# Reading the RuvC surface through a three-helix-sized minibinder

The target was RuvC, a bacterial crossover junction endodeoxyribonuclease that cuts Holliday junctions during DNA recombination. Its partner was a minibinder of 63 residues. Nobody measured binding for this talk: every structure and every outcome in it was computed.

Target sequence, RuvC: MIILGIDPGSVITGYGVITKQGRHCKLIECGAIRTKSGQALPDRLKQIYDGLCQVIDTHKPEQVAIESMFAGRYPKAALTLGHARGVALLAVANRDLPVSEYAPREVKMAVVGVGAASKEQVQYMVRAILKLPRVPKPADAADAVAIALCHTQRTLGRI

Starting binder sequence: NEDAGATEEERRARSQRWADLYLEIMRRLNEEDKIALFREVGGNPEKATTATVRLLERILAAL

Co-folded model of the target and the binder:
Amino acid sequence: MIILGIDPGSVITGYGVITKQGRHCKLIECGAIRTKSGQALPDRLKQIYDGLCQVIDTHKPEQVAIESMFAGRYPKAALTLGHARGVALLAVANRDLPVSEYAPREVKMAVVGVGAASKEQVQYMVRAILKLPRVPKPADAADAVAIALCHTQRTLGRI
Amino acid sequence: NEDAGATEEERRARSQRWADLYLEIMRRLNEEDKIALFREVGGNPEKATTATVRLLERILAAL
Repeated sequence: MIILGIDPGSVITGYGVITKQGRHCKLIECGAIRTKSGQALPDRLKQIYDGLCQVIDTHKPEQVAIESMFAGRYPKAALTLGHARGVALLAVANRDLPVSEYAPREVKMAVVGVGAASKEQVQYMVRAILKLPRVPKPADAADAVAIALCHTQRTLGRI
Repeated sequence: NEDAGATEEERRARSQRWADLYLEIMRRLNEEDKIALFREVGGNPEKATTATVRLLERILAAL
């Protein structure tokens, strides 16, 4: 089972591709799609879309996990994130892939065991779960891998 | 501190052992006990010590 995790962002969008076989997960690839903050929004969104399409076409994931968004008290920030997220969802939908959404608290619960965990603690636990020699870089990539790991625990279960 | 002289290999092995124990225990605990464990040992394998590994070994043996 190949799973793609996506951590959307208008400047940096993280991605992580993992396999799950039984109880064992392995990292296939992770990275980030970077845009320039000075570029017009449509151009940045196209770069995110094209980059995610390339990741999907290269690794052929079977399931996709994406972090859900919270509109909260900062609607401008939520709109900016919503643009990047919408583009990511479109890239996935154009490949007819199933998508699951996870809140930041759910990812922390799955990876560290408590919702109050810091992002740094999540990243260190990603390294340990996947038995990597070091934490994946950049941080957005590690966060995307954590989303994929959350998906394995919430939908694929433990046997 | 007995861990201060550890090699990089020894620190990595301790970190990995700590994380394996922590995750196994977390799989078995209810939510209240997960929070208690997190508070007691933290959620950071990079800060693992011989003492915290031994504590996790005792906890797992009791489950």

In its modelled pose, the starting design laid helix 1 along a target stretch running from Y124 to K131. Binder L23 packed against target M125 and I129, and binder Y22 packed on M125 while its side chain hydrogen-bonded to the backbone of V112. Polar contacts lined the same helix: S15 bonded to target R127, Q16 to the backbone of A128, and D20 formed a salt bridge with K131. Helix 2 brought F38 against target V112, V114 and Q121. In the binder's loop, N44, P45 and E46 gathered around target Y124, and E46 also paired with R127. One contact looked awkward: binder R27 sat near target R23, positive beside positive.

## Helix 1 and the loop, facing M125 to K131

Trial 1 combined Y22H and M26I, both on helix 1. Under these mutations, the interface with the target was predicted to become weaker, so the parent stayed. Y22 had packed on target M125 and bonded to the V112 backbone, while M26 had only grazed V112 and G113. The model found no dependable placement for the variant. Histidine probably offered M125 less nonpolar surface than tyrosine had.

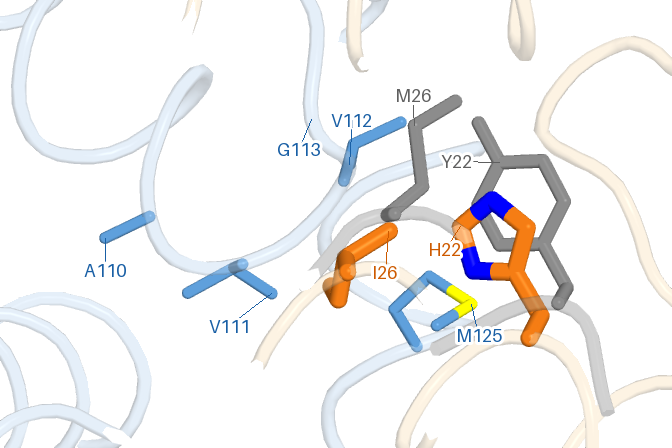
This close-up shows Y22H and M26I near target V112, G113 and M125, with the old side chains in gray, the new ones in orange and the target's residues in blue. These views use one predicted model apiece and draw its polar contacts as dashes; the description keeps to bonds found in a majority of the models.

Trial 2 combined S15Q on helix 1 with G43S in the loop. A quick pass on the pair: it seemed to hurt binding, by prediction, and the parent was kept. S15 had bonded to target R127, and G43 had lightly touched V112, Q121 and M125. The variant's own contacts could not be read with any trust. A side chain added where glycine had none may have crowded that close spot, though S15Q could equally have been at fault.

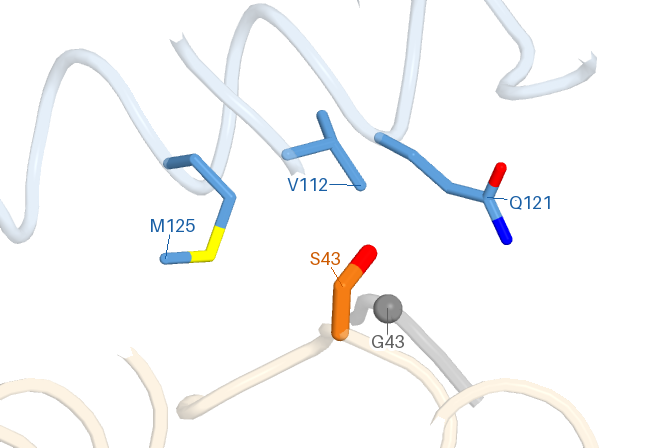
This close-up shows G43S beside target V112, Q121 and M125.

Trial 3 paired Q16E on helix 1 with K34N on helix 2. Computed for the pair: weaker binding to the target, and no change of parent. The Q16 side chain had bonded to the backbone of target A128 and packed on that residue; K34 had brushed G113 and V114. Again the new pose was too uncertain to describe. Trading a neutral amide for a negative charge may have suited the A128 backbone less well.

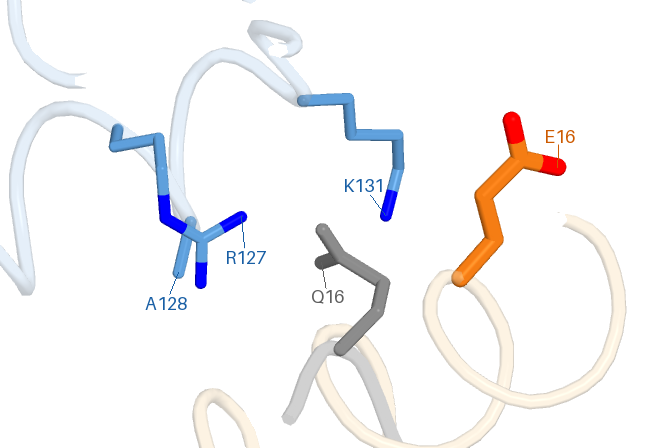
This close-up shows Q16E near target R127, A128 and K131, with the variant laid onto the earlier design's pose.

Trial 4 brought three mutations: R27E on helix 1, K34P on helix 2 and E46G in the loop. With all three introduced, what we saw was looser predicted binding, and the parent held its place. R27E might have looked attractive, since it put a negative charge near target R23. But E46G removed the side chain that had packed on Y124 and formed a salt bridge with R127, and that loss was a likely contributor. The model gave no trustworthy pose, so the three effects stayed tangled.

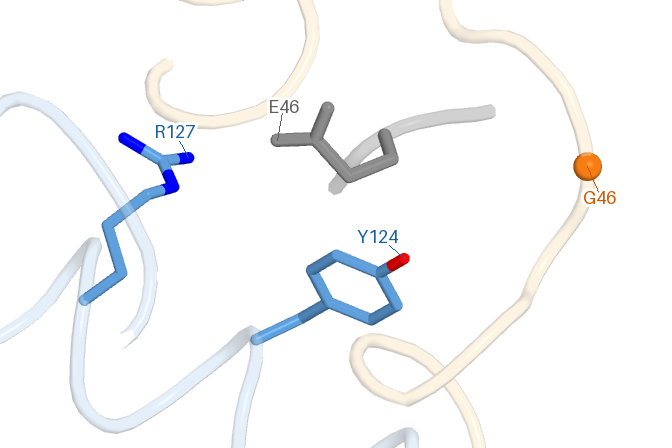
This close-up shows E46G beside target Y124 and R127, with the variant laid onto the earlier design's pose.

## Positions 15 and 38, facing R127 and Q121

Trial 5 also carried three mutations: R12Q and S15F on helix 1, and F38Y on helix 2. With them in place, the parent was clearly outperformed as a predicted binder of the target, by a large margin, and the triple mutant became the new parent. R12 had only skimmed target P133; Q12 bonded to R127. S15 gave up its own bond to R127, but F15 packed on Y124, R127 and A128. Y38 kept the packing of F38 on V112, V114 and Q121 and added a hydrogen bond to Q121. The wider contact from F15 may have helped, but the three mutations were never separated.

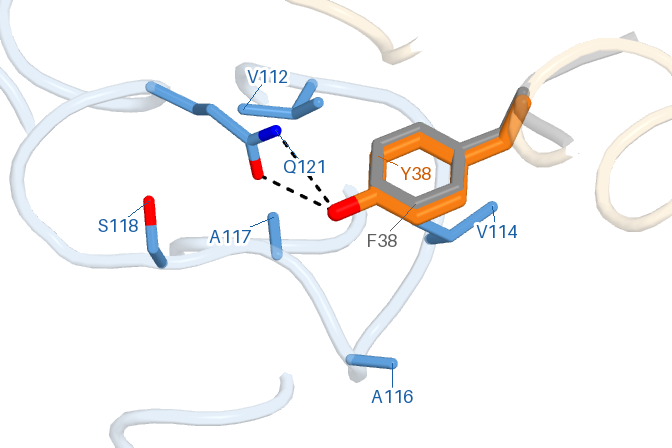
This close-up shows F38Y near target V112, V114 and Q121.

Trial 6 put F15S and Q16Y together on helix 1. Under this pair, the interface with the target was predicted to become neither stronger nor weaker, so the parent was retained. S15 recovered the bond to target R127 but lost the packing of F15. Y16 gave up Q16's bond to the A128 backbone, then packed on A128, K131 and L132 and bonded to the backbone of L132. The gains at position 16 perhaps offset the losses at position 15.

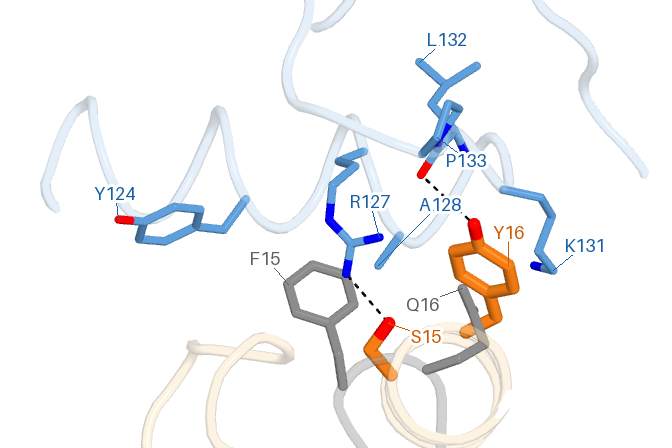
This close-up shows Q16Y and F15S near target R127, A128, K131 and L132.

Trial 7 grouped Q16Y and L23Q on helix 1 with Y38F on helix 2. A quick pass on the trio: it seemed to hurt binding badly, by prediction, and it was not carried forward. In the parent, L23 had packed on target M125 and I129, while Y38 had packed on V112, V114 and Q121 and bonded to Q121. No reliable pose emerged for the variant. L23Q was a plausible culprit, because it set a polar side chain against two greasy residues.

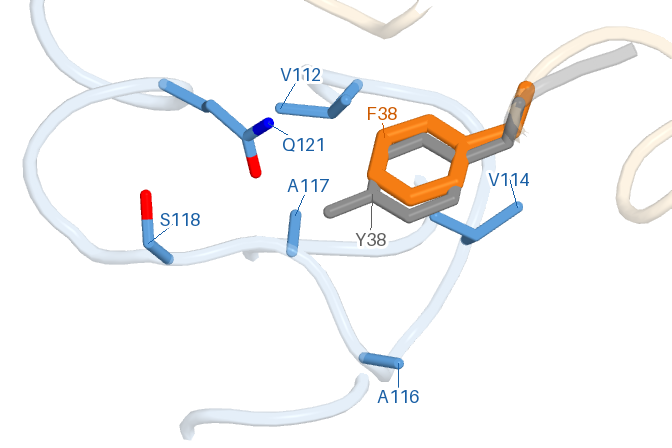
This close-up shows Y38F near target V112, V114 and Q121.

Trial 8 joined F15S on helix 1 to Y38F on helix 2. Computed for the pair: weaker binding to the target, leaving the parent in place. S15 bonded to target R127 once more, but the packing of F15 on Y124, R127 and A128 was gone. F38 lost the hydrogen bond to Q121, kept its packing and reached A117 as well. With Q16 unchanged, no new bulky side chain nearby made up for F15, which may explain the drop.

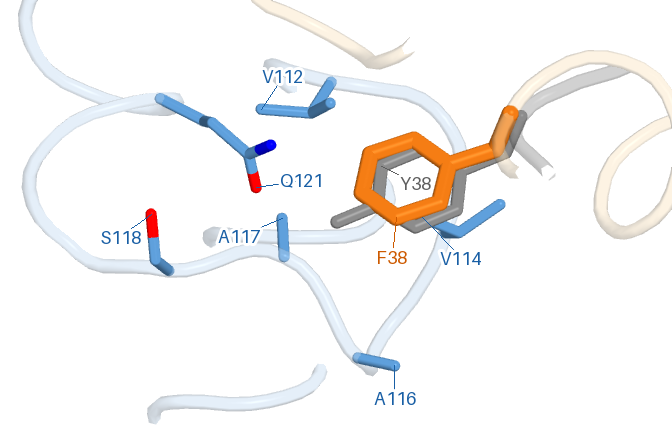
This close-up shows Y38F near target V112, V114, A117 and Q121.

Trial 9 combined F15Q on helix 1 with Y38T on helix 2. Once the two were introduced, what we saw was much looser predicted binding, and the parent went on unchanged. Both positions had held aromatic rings, F15 over target Y124, R127 and A128, and Y38 against V112, V114 and Q121. The variant's placement was unclear. Threonine and glutamine probably could not replace that much nonpolar contact, although the trial did not show which loss mattered more.

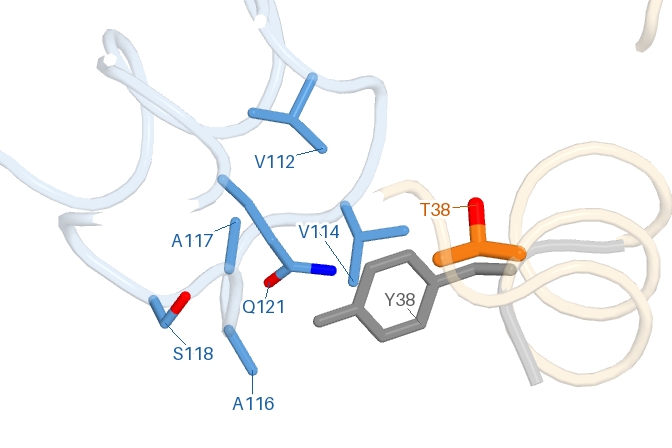
This close-up shows Y38T near target V112, V114 and Q121.

## Helix 2 and the loop, facing R105 to Q121

Trial 10 paired E31R on helix 2 with G43A in the loop. With both in place, the parent was by far the better predicted binder of the target, and it remained the parent. E31 had hardly met target M109; R31 came close to R105, one positive charge near another. A43 packed on Q121, yet F15 lost its contact with Y124. Repulsion between R31 and R105 was a reasonable suspect, with G43A not cleared.

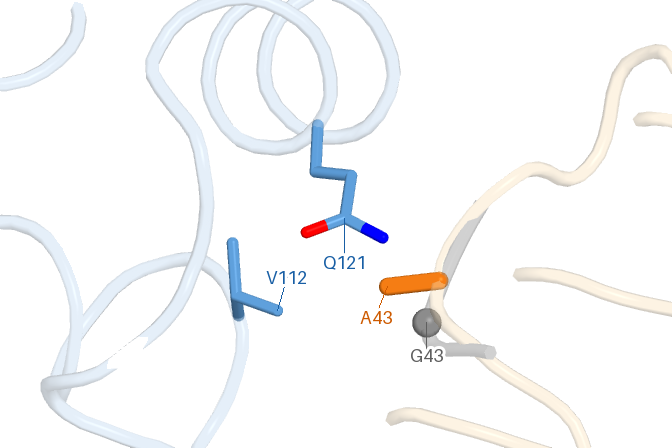
This close-up shows G43A near target V112 and Q121.

Trial 11 put K34R and Y38F together on helix 2. Under this pair, the interface with the target was predicted to become stronger, and the double mutant became the new parent. K34 had sat near target R158, like charge near like; R34 instead lightly touched G113 and V114. F38 gave up the bond to Q121 but packed on V112, V114, A117 and Q121. Elsewhere, E31 formed a salt bridge with R105, and Y22 packed on V112. Relief of the charge clash near R158 may have contributed.

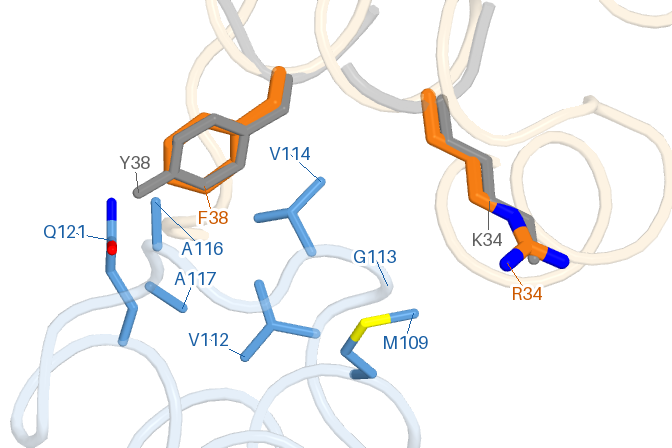
This close-up shows Y38F and K34R near target G113, V114, A117 and Q121.

Trial 12 combined E24D on helix 1 with N44A in the loop. A quick pass on the two: they seemed to hurt binding severely, by prediction, and the parent survived. E24 had formed a salt bridge with target R23, but D24 made no lasting contact. N44 had grazed E120, Q121 and Y124, while A44 packed on M109. Aspartate's shorter side chain may have cost the charge pairing. The whole binder also sat differently, so the blame could not be pinned on either mutation.

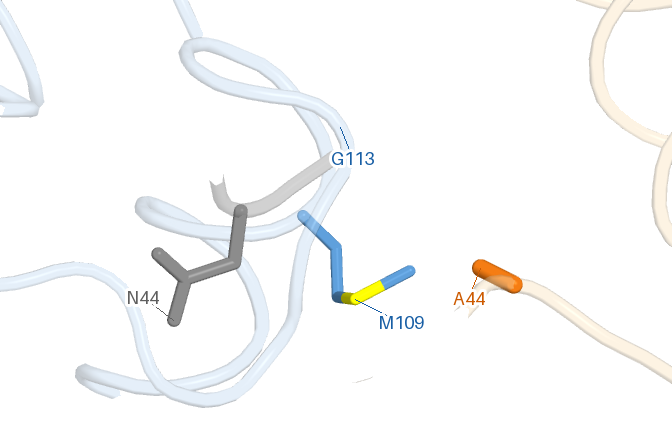
This close-up shows N44A near target M109 and G113, with the old binder laid onto the new pose.

## Helix 1, facing M125 to P133

Trial 13 matched L23F on helix 1 with I35V on helix 2. Computed for the pair: far weaker binding to the target, and no new parent. L23 had packed on target M125 and I129; I35 had merely brushed V114. The model could not place the variant with confidence. Phenylalanine is nonpolar too, so polarity could not be the objection here; its larger size may have fitted poorly beside M125 and I129.

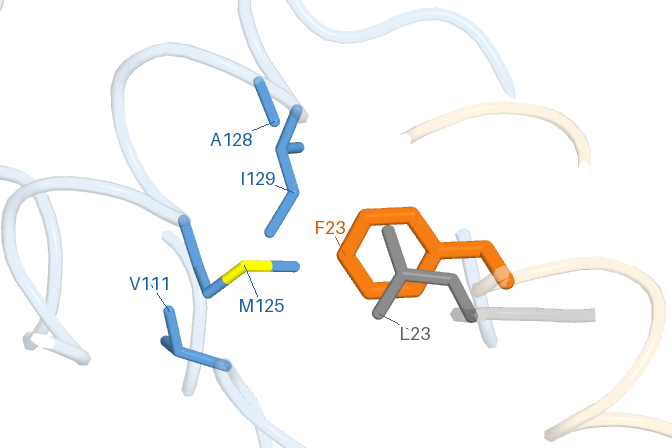
This close-up shows L23F near target M125, A128 and I129.

Trial 14 set Q16F on helix 1 beside K47S in the loop. With the two introduced, what we saw was much looser predicted binding, and the parent was kept. F16 packed on target K131 and L132, but the bond from Q16 to the A128 backbone disappeared. Q12 and E46 both lost their contacts with R127, and S47 only skimmed Y124. A phenylalanine side chain cannot form an ordinary hydrogen bond, which may have been part of the cost.

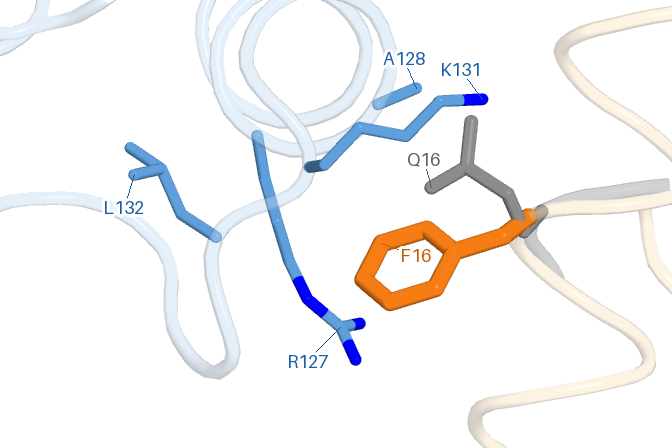
This close-up shows Q16F near target A128, K131 and L132.

Trial 15 returned to F15S and Q16Y, now in a parent carrying R34 and F38. With this pair in place, the parent was outperformed as a predicted binder of the target, and the double mutant took over. S15 bonded to target R127. Y16 packed on A128, K131 and L132 and bonded to the backbone of K131 and L132. Q12 packed on P133, and A19 packed on M125 and A128. Tyrosine's mix of ring and polar group probably suited this edge. The contacts alone did not settle why the same pair had been neutral in the earlier parent.

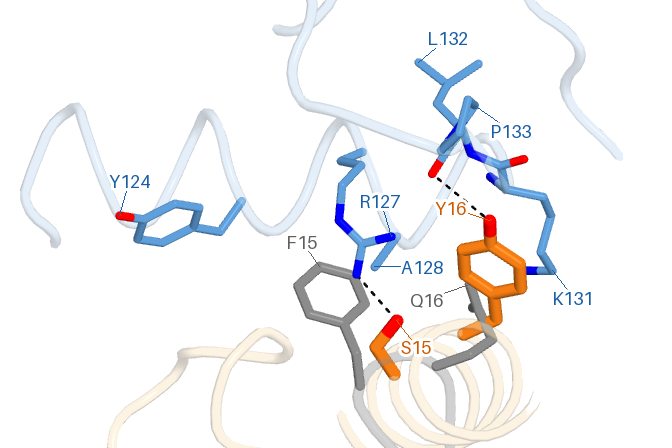
This close-up shows Q16Y and F15S near target R127, A128, K131 and L132.

Trial 16 gathered Q12T and W18F on helix 1 with F38Y on helix 2. Under the three, the interface with the target was predicted to become much weaker, and the parent stood. Y38 did regain a bond to target Q121. T12, however, only touched R127 lightly, where Q12 had bonded to the P133 backbone and packed on P133. W18 had grazed M125, and F18 made no steady contact. Threonine's shorter side chain may have cost the hold on P133, but the trial did not isolate it.

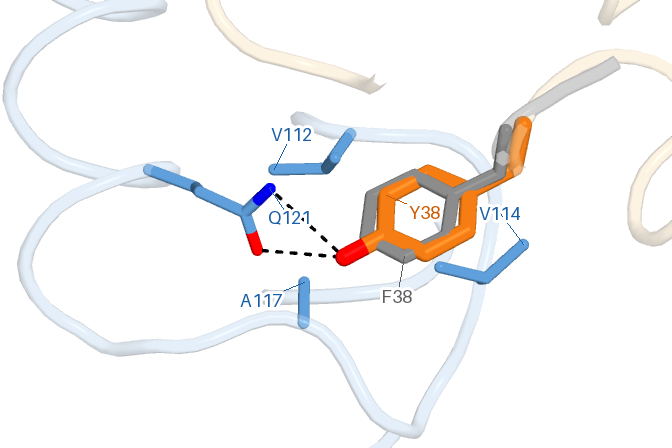
This close-up shows F38Y near target V112, V114, A117 and Q121.

## What this target wants from a binder

The best design was therefore the one from trial 15, predicted to bind far better than the start. It differed from the start by R12Q, Q16Y and K34R; positions 15 and 38 had changed and then come back to S and F.

Final binder sequence: NEDAGATEEERQARSYRWADLYLEIMRRLNEEDRIALFREVGGNPEKATTATVRLLERILAAL

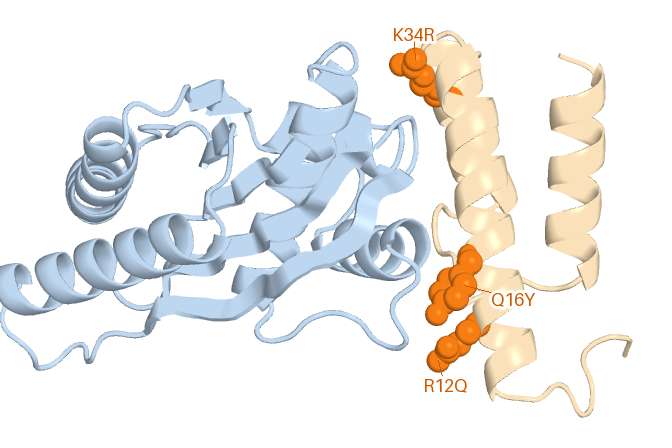
The whole final complex is shown with the target in pale blue, the binder in pale orange and the side chains that differ from the start as orange spheres.

The predictions favored a nonpolar centre on helix 1. L23 sat against target M125 and I129, and trials with Q or F there fared far worse, though always with companion mutations. Y22 beside it joined packing on V112 and M125 to a bond with the V112 backbone.

Toward the target's K131 to P133, they favored side chains that could both pack and hydrogen-bond. Y16 did so in the best design, while F16 and E16 appeared in losing trials. Y16 was not sufficient alone, and its value seemed to depend on the rest of the binder. Q12 suited P133. Position 15 accepted S, bonding to R127, or F, packing around it; both trials with Q there lost.

On helix 2, position 38 called for an aromatic ring against V112, V114 and Q121. F and Y each appeared in winning and losing trials, so the extra bond to Q121 was no dependable gain. The one trial with T there fell far behind.

Charge deserved care. The target offered R23, R105, R127 and K131, which the best design met with E24, E31, E46 and D20. The predictions favored keeping those acids and avoiding new positive charge near R105. R34 was acceptable, while N and P at that position came only in losing trials. G43 was best left alone, since both replacements sat in losing pairs, though neither was tested by itself.